Student: The target is a bacterial DNA polymerase beta domain protein region: MQGDGTSILMKLAEKVRNKYPQARVWLFGSHARGTATKESDLDICVVLPEVHPDDRLAVSDMAWEIGFDCDVHVSTIVVSERNFEEGPVSSSPLVETIRTEGIAA

The starting nanobody, numbered sequentially along its chain, is: EVQLVESGGGLVQAGESLRLSCAASGSTGSIEPAGWYRQPPGKQREGVAAILELGGILYAESVKGRFAISKANAKNTVYLQMNSLRPEDTAVYYCKVAISGGLYWGQGTQVTVSS

In silico complex, binder last:
């Protein structure tokens, strides 16, 4: 099954929210900008209320599962709501990129 | 530099078995997630089986019950045991592994199943 970036974003968000109902999920990077090539990773940011080590692994596995079905590599980062909204990370190039070009699921 | 060496392909008759191996050399990180993909003649590449980081295993519906994926972490090797092979399993088989944040593909090994 082949999907575009937005379709894959929605599938991953649904899977993530089944385990993490309060998760916020963003597509960013070249797919969000419309400049992706066939070899481009799909870049996804998952924002959780709190982040534990096992949460990163679980989200990574969910992404791999979706990528397996769609023959695309889905790269994920997981950040806490505090880091996304407040602390020094909230002003980082990553979060600014998500704010300016990101697509929310 | 990480290198992937695939082996175990070949020509067999329907109903026979093959075991594919994909050995990673170079970097010594964990080889998870890891998976096998195949490209049948004239068709798009499709996923066959994968092992996820938390131990989950995926199979394409067409191979469930016939194929088994496994790994040997001490050898940095992932395997695909293919039983009850059918002509439609004919394809080039590729391994795909994540090592230390990098994603790597093997060069491919031909599996041909004659009736």
């Amino acid at each position: 099954m082949q999907g575009d970036g937005t379709s894959i974003l929605m599938k991953l968000a649904e899977k993530v929210r089944n385990k993490y109902p309060q998760a916020r999920v963003w597509l960013f990077g070249s797919h969000a900008r419309g400049t992706a090539t066939k070899e481009s990773d799909l870049d996804i940011c998952v924002v959780l209320p709190e982040v534990h080590p096992d949460d990163r692994l679980a989200v990574s596995d969910m992404a791999w599962e979706i990528g397996f079905d769609c023959d695309v590599h889905v790269s994920t980062i997981v950040v806490s709501e505090r880091n996304f909204e407040e602390g020094p990370v909230s002003s980082s190039p990553l979060v600014e990129t998500i704010r300016t070009e990101g697509i929310a699921a | 530099e990480v290198q992937l060496v695939e082996s175990g392909g070949g020509l067999v008759q329907a109903g026979e078995s093959l075991r594919l191996s994909c050995a990673a050399s170079g970097s010594t990180g964990s080889i998870e997630p890891a998976g096998w993909y195949r490209q049948p003649p004239g068709k798009q590449r499709e996923g066959v089986a994968a092992i996820l980081e938390l131990g989950g295993i995926l199979y394409a519906e067409s191979v469930k019950g016939r194929f088994a994926i496994s790994k040997a972490n001490a050898k940095n090797t992932v395997y695909l045991q293919m039983n009850s092979l059918r002509p439609e399993d004919t394809a080039v088989y590729y391994c795909k592994v994540a090592i230390s944040g990098g994603l790597y593909w093997g060069q491919g090994t031909q599996v041909t199943v004659s009736s």

Tutor: All structures and binding changes here are computed predictions, with no measurement to confirm them.

Student: What do L52V, E53D, L58Y and L103P do together in the binder?

Tutor: Predicted affinity falls sharply. In the starting design, our first reference, CDR2 residues L52, E53 and L58 lie along the target's helical residues L57, D61, W64, E65 and F68, while L103 in CDR3 rests on target W64 and H73. The variant has no reliable pose, and no single replacement can be blamed.

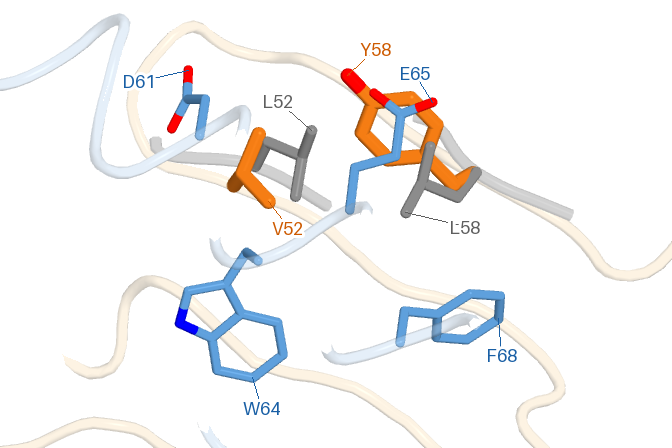
Binder replacements L58Y and L52V are shown near target D61, W64, E65 and F68, with old side chains gray, new ones orange and target residues blue. In every panel, a dashed line is a polar contact in that particular model; a bond that most other predictions lack is treated as absent in the text.

Student: What about E53A alone?

Tutor: It is computed to be favorable and becomes the reference. Position 53 stops packing against target L57 but keeps its backbone hydrogen bond to target D61. That bond needs no long side chain, and removing a negative charge beside an acidic residue probably eases repulsion.

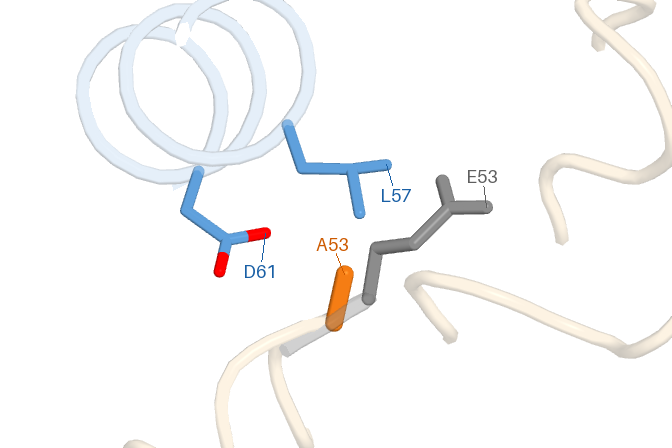
E53A is shown with target L57 and D61.

Student: How do L54F, L58I, Y59F and L103E fare?

Tutor: They are predicted to be tolerated, with no real change, so the reference stays. In CDR2, F54 adds target D54 to the leucine's contacts with L57 and A58, I58 still meets target E65 and F68, and position 59 remains peripheral. E103 trades packing on target W64 and H73 for a hydrogen bond to W64. Gains and losses may cancel.

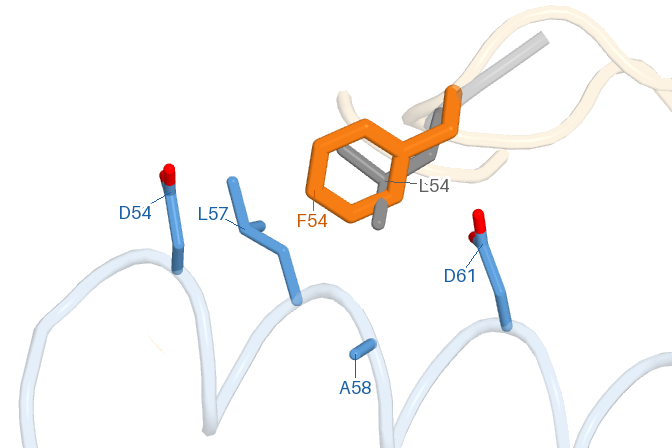
L54F is shown with target D54, L57, A58 and D61.

Student: And L52N?

Tutor: It is expected to hurt badly. The leucine lies against target D61, and with asparagine no dependable pose emerges. A shorter, polar side chain may fit that surface poorly.

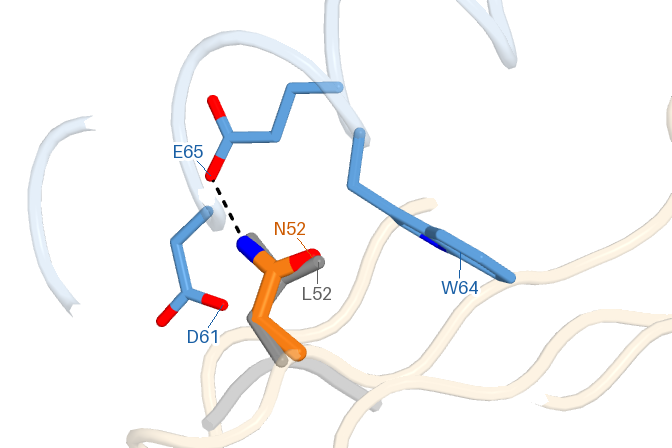
L52N is shown with target D61, W64 and E65.

Student: What happens with G35L in CDR1?

Tutor: Predicted affinity is essentially unchanged, and the reference stays. The leucine packs against target W64, which glycine only grazes, but framework Y37 loses its contact with target F68. One hydrophobic contact seems to be exchanged for another.

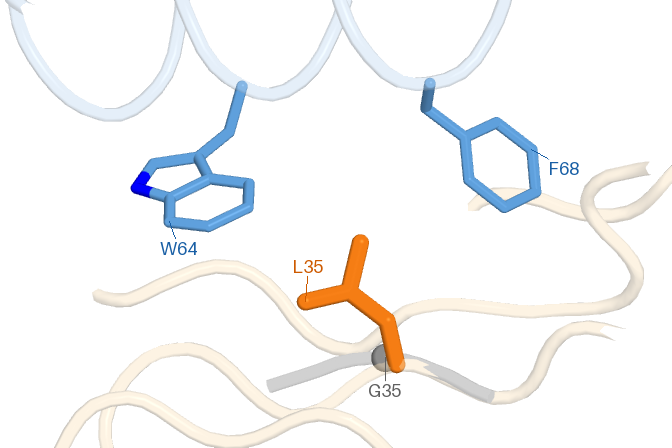
G35L is shown with target W64 and F68.

Student: Suppose we combine P33I, L52M, L54V and L103R?

Tutor: That is predicted to be severely damaging. In the reference, binder P33 and L103 both touch target W64, L52 meets D61, and L54 covers L57 and A58. The variant yields no trustworthy pose, so the individual effects cannot be read.

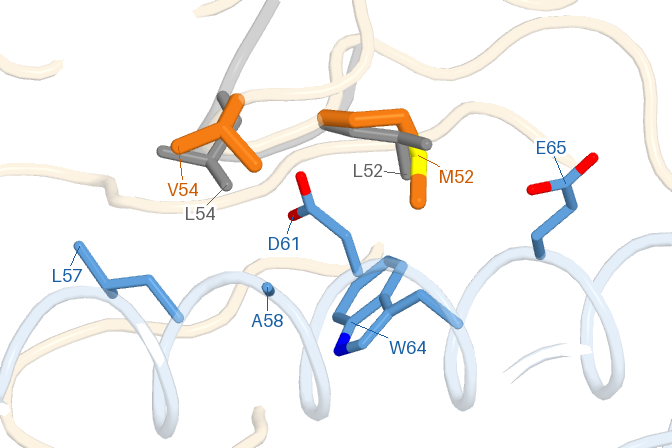
L54V and L52M are shown with target L57, A58, D61, W64 and E65.

Student: What does L52I do by itself?

Tutor: Predicted affinity falls steeply. Leucine's contact with target D61 gives way to an uncertain pose. Isoleucine is similarly hydrophobic but branches nearer the backbone, which suggests that shape matters here.

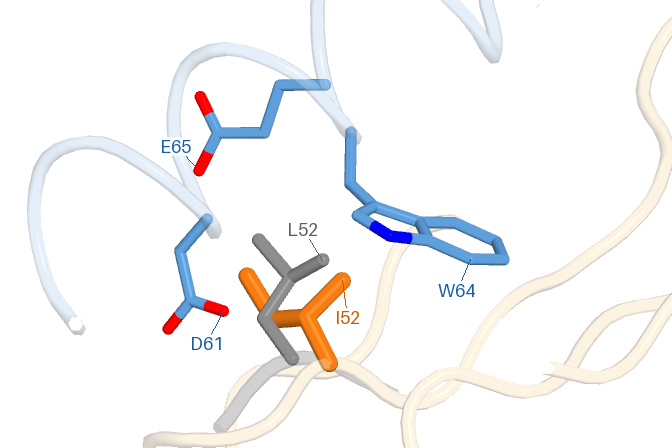
L52I is shown with target D61, W64 and E65.

Student: And L52D?

Tutor: It is computed to be strongly unfavorable, again without a reliable pose. Aspartate would put a negative charge where leucine meets target D61. Since neutral replacements also fare poorly, losing leucine's fit is the more general explanation.

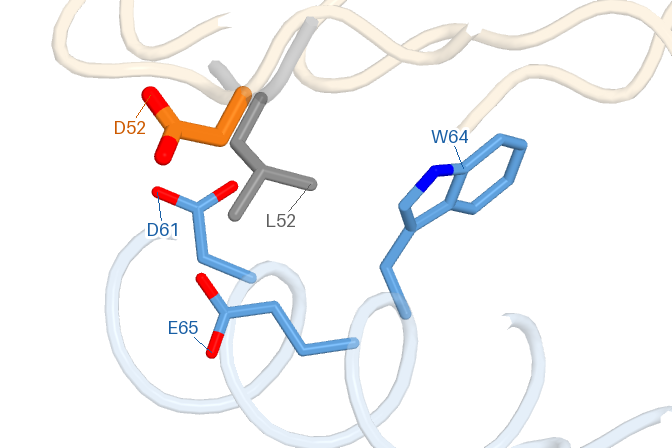
L52D is shown with target D61, W64 and E65.

Student: How about L103Y?

Tutor: It is expected to help, and it is carried forward. The leucine sits against target W64 and H73. Tyrosine gives up W64, keeps H73, and reaches target loop residue D41 with both packing and a hydrogen bond. A ring with a polar tip appears to suit this polar edge. Framework R45 also gains packing against target D71.

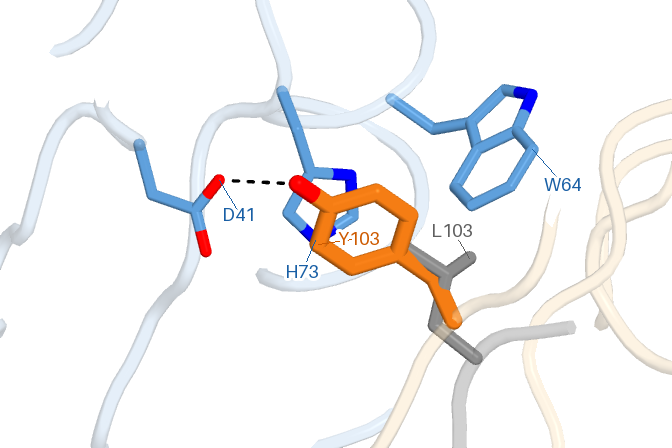
L103Y is shown with target D41, W64 and H73.

Student: What comes of P33F, A34W, L54M and K96S?

Tutor: Predicted affinity falls. The binder adopts a different pose, with F33 against target V89 and S92, and S96 against P88. W34 finds no steady partner, and M54 only brushes target T76. The reference's contacts are displaced, including L54's backbone bond to target D61 and K96's hydrogen bond to target H73.

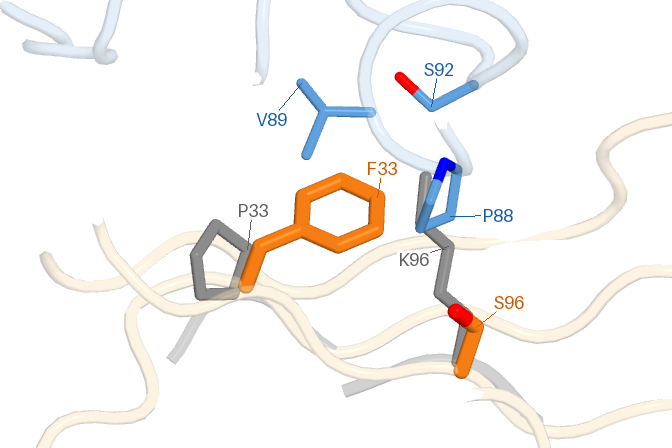
P33F and K96S are shown with target P88, V89 and S92, with the old binder laid onto the new pose.

Student: And P33I alone?

Tutor: It is predicted to be advantageous, giving a new reference. Proline packs against target W64, whereas isoleucine covers both W64 and S60, a helical turn away. Binder Y103 also gains contact with W64. The larger hydrophobic side chain probably fills the space beside the tryptophan better.

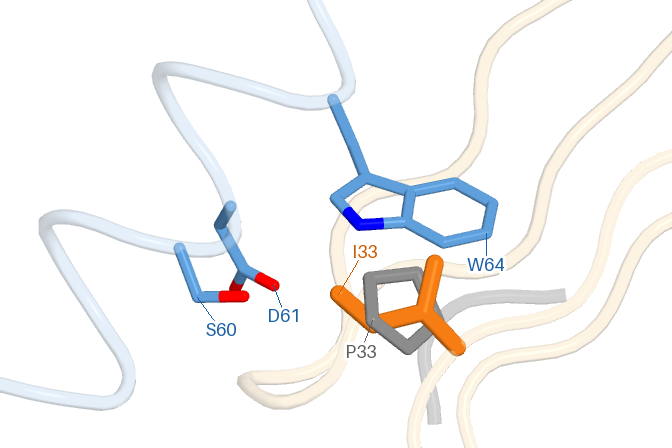
P33I is shown with target S60, D61 and W64.

Student: What about T28S, I33P, A98E and Y103V?

Tutor: The set is computed to be unfavorable. Proline gives up target S60, and V103 keeps only H73, losing D41 and W64. In CDR3, E98 adds a hydrogen bond to target W64, while position 28 has no steady contact either way. Removing two previously helpful side chains plausibly outweighs the new bond.

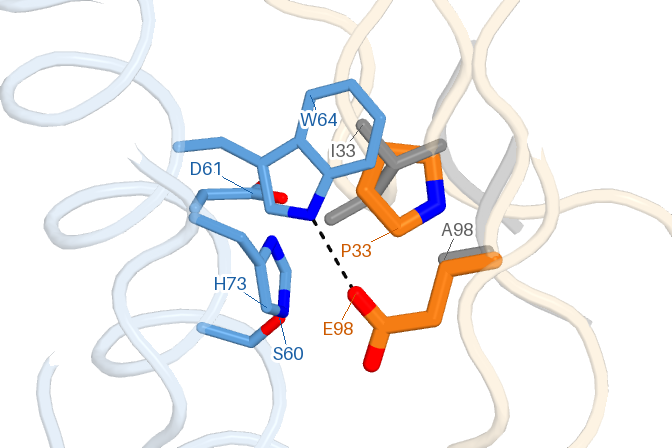
I33P and A98E are shown with target S60, D61, W64 and H73.

Student: How does the binder respond to L52I, L54F, Y59W and A98E?

Tutor: Predicted affinity falls. Here I52 does have a pose, against target D61, W64 and E65, so its effect seems to depend on context. F54 reaches target D54, W59 stays peripheral, and binder E98 and E32 form salt bridges with target R56. However, binder R45 loses its salt bridge to D71, and Y103 its hydrogen bond to D41. Those losses on the target's loops may outweigh the gains on its helix.

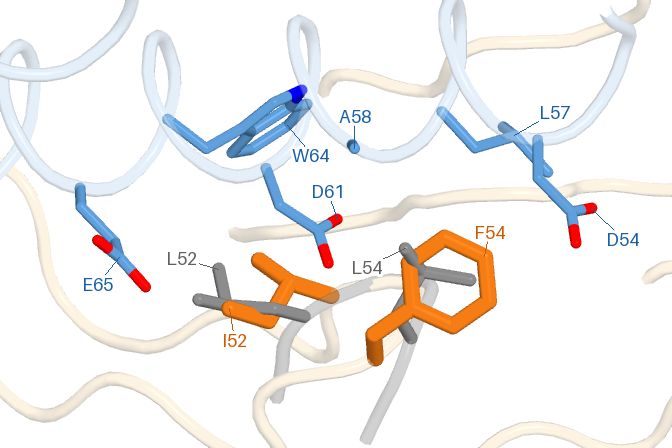
L54F and L52I are shown with target D54, L57, A58, D61, W64 and E65.

Student: And L58W, Y59F, A98S and Y103G?

Tutor: Together they are expected to hurt greatly. W58 keeps target F68 but loses E65, F59 makes no steady contact, and S98 lets go of W64. G103 offers only a backbone hydrogen bond to target H73. Stripping away the tyrosine's packing probably contributes, though this variant does not isolate it.

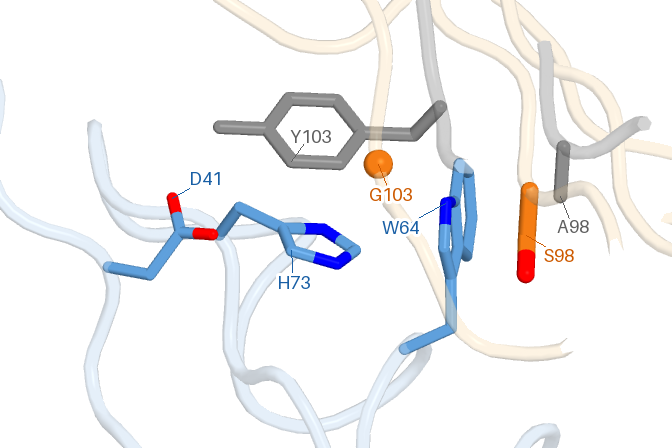
Y103G and A98S are shown with target D41, W64 and H73.

Student: What does A98D do alone?

Tutor: It is predicted to be tolerated, about level with the reference, which stays. Aspartate keeps alanine's contact with target W64 and adds a hydrogen bond. Binder E32 pairs with target R56, and binder Y37 and A50 reach W64 as Y103 leaves it. The contacts do not explain why no gain follows.

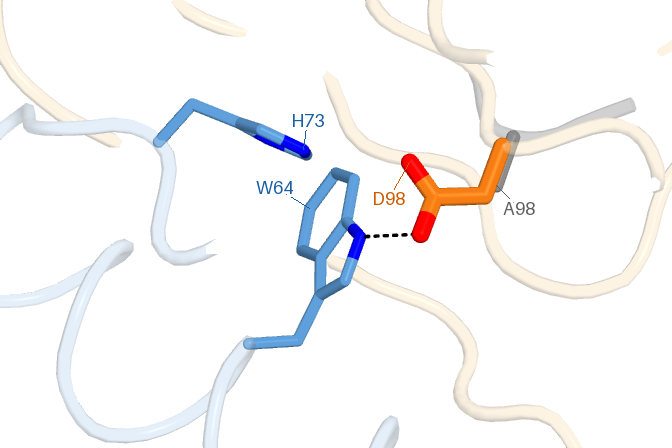
A98D is shown with target W64 and H73.

Student: What about L52I alone, now that I33 and Y103 are present?

Tutor: It is computed to be highly unfavorable. Leucine rests against target D61, while isoleucine again leaves no convincing pose. The improvements elsewhere evidently do not compensate.

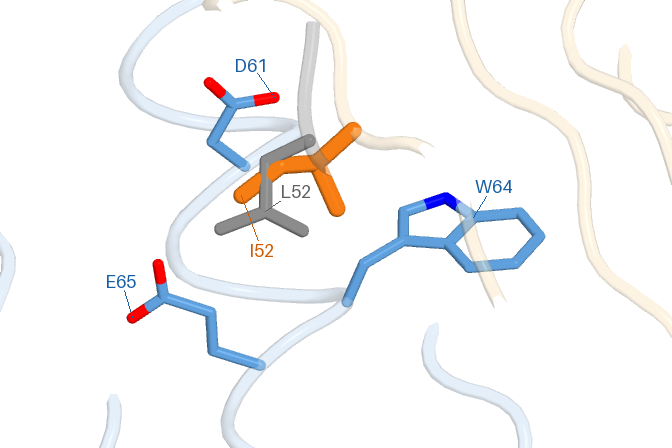
L52I is shown with target D61, W64 and E65.

Student: How do I33P, A98E, G102R and Y103V compare?

Tutor: They are predicted to be damaging. E98 hydrogen-bonds to target S60 and W64, but R102, like the glycine, finds no steady partner. Proline loses the packing on target S60, and valine loses D41 and W64. This fits the earlier evidence for I33 and Y103.

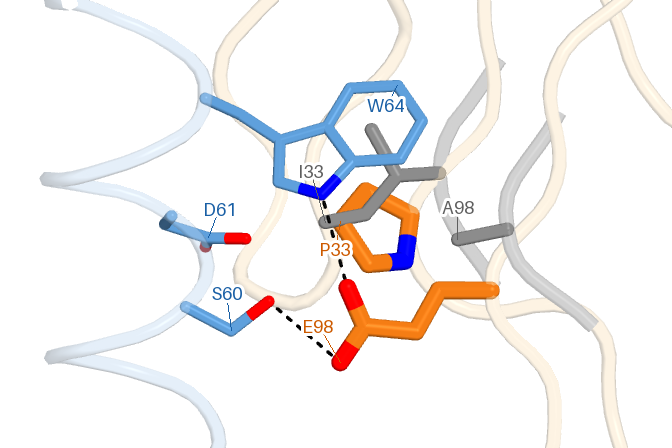
I33P and A98E are shown with target S60, D61 and W64.

Student: And A34V, A50S, A98D and S100G?

Tutor: Predicted affinity rises, and this variant becomes the reference. Position 50 in CDR2 moves from target F68 to W64, where serine packs and forms a hydrogen bond. D98 stays against W64, while V34 and G100 newly graze target W64 and R56, respectively. Binder E32 gains a salt bridge to R56, and Y37 reaches W64 as Y103 leaves it. A98D alone gives that bridge without a predicted gain, so the other replacements probably matter, but none can be singled out.

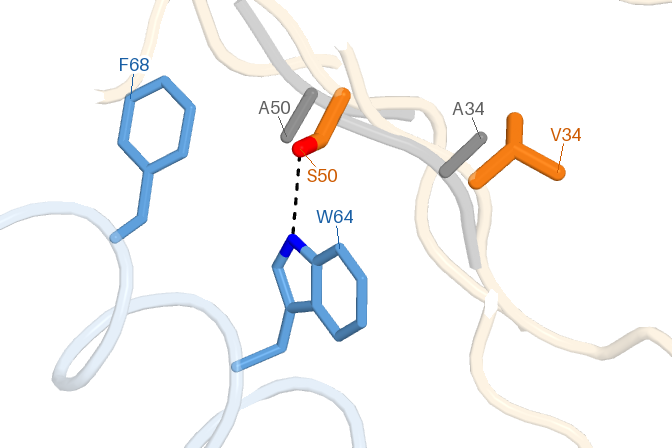
A50S and A34V are shown with target W64 and F68.

Student: Which design is best overall?

Tutor: This last variant, which carries P33I, A34V, A50S, E53A, A98D, S100G and L103Y. It has a confidently modelled interface and is predicted to bind far better than the start.

Its sequence is: EVQLVESGGGLVQAGESLRLSCAASGSTGSIEIVGWYRQPPGKQREGVASILALGGILYAESVKGRFAISKANAKNTVYLQMNSLRPEDTAVYYCKVDIGGGYYWGQGTQVTVSS

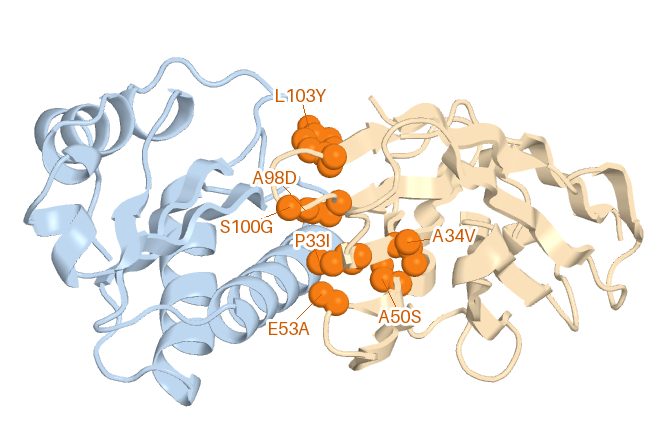
The whole final complex is shown with the target pale blue, the binder pale orange and the side chains that differ from the start as orange spheres.

Student: What does this target want from a binder?

Tutor: The predictions favor close packing around target W64, supplied by binder I33, Y37, S50, L52, K96 and D98. Position 33 does better with hydrophobic isoleucine than with proline.

Along the helix, they favor leucine at 52 and a small, neutral residue at 53, with the backbones of 53 and 54 bonding to target D61. Hydrophobic residues at 54 and 58 cover target L57 and A58, and E65 and F68, respectively, and seem to allow some variation.

At the edges, they favor tyrosine at 103, reaching target D41 and H73. Binder K96 also bonds to H73, and E32 pairs with target R56.

They argue against replacing L52, even with isoleucine, against glutamate at 53, and against combinations that shrink Y103. Extra hydrogen bonds or salt bridges do not by themselves ensure higher predicted affinity.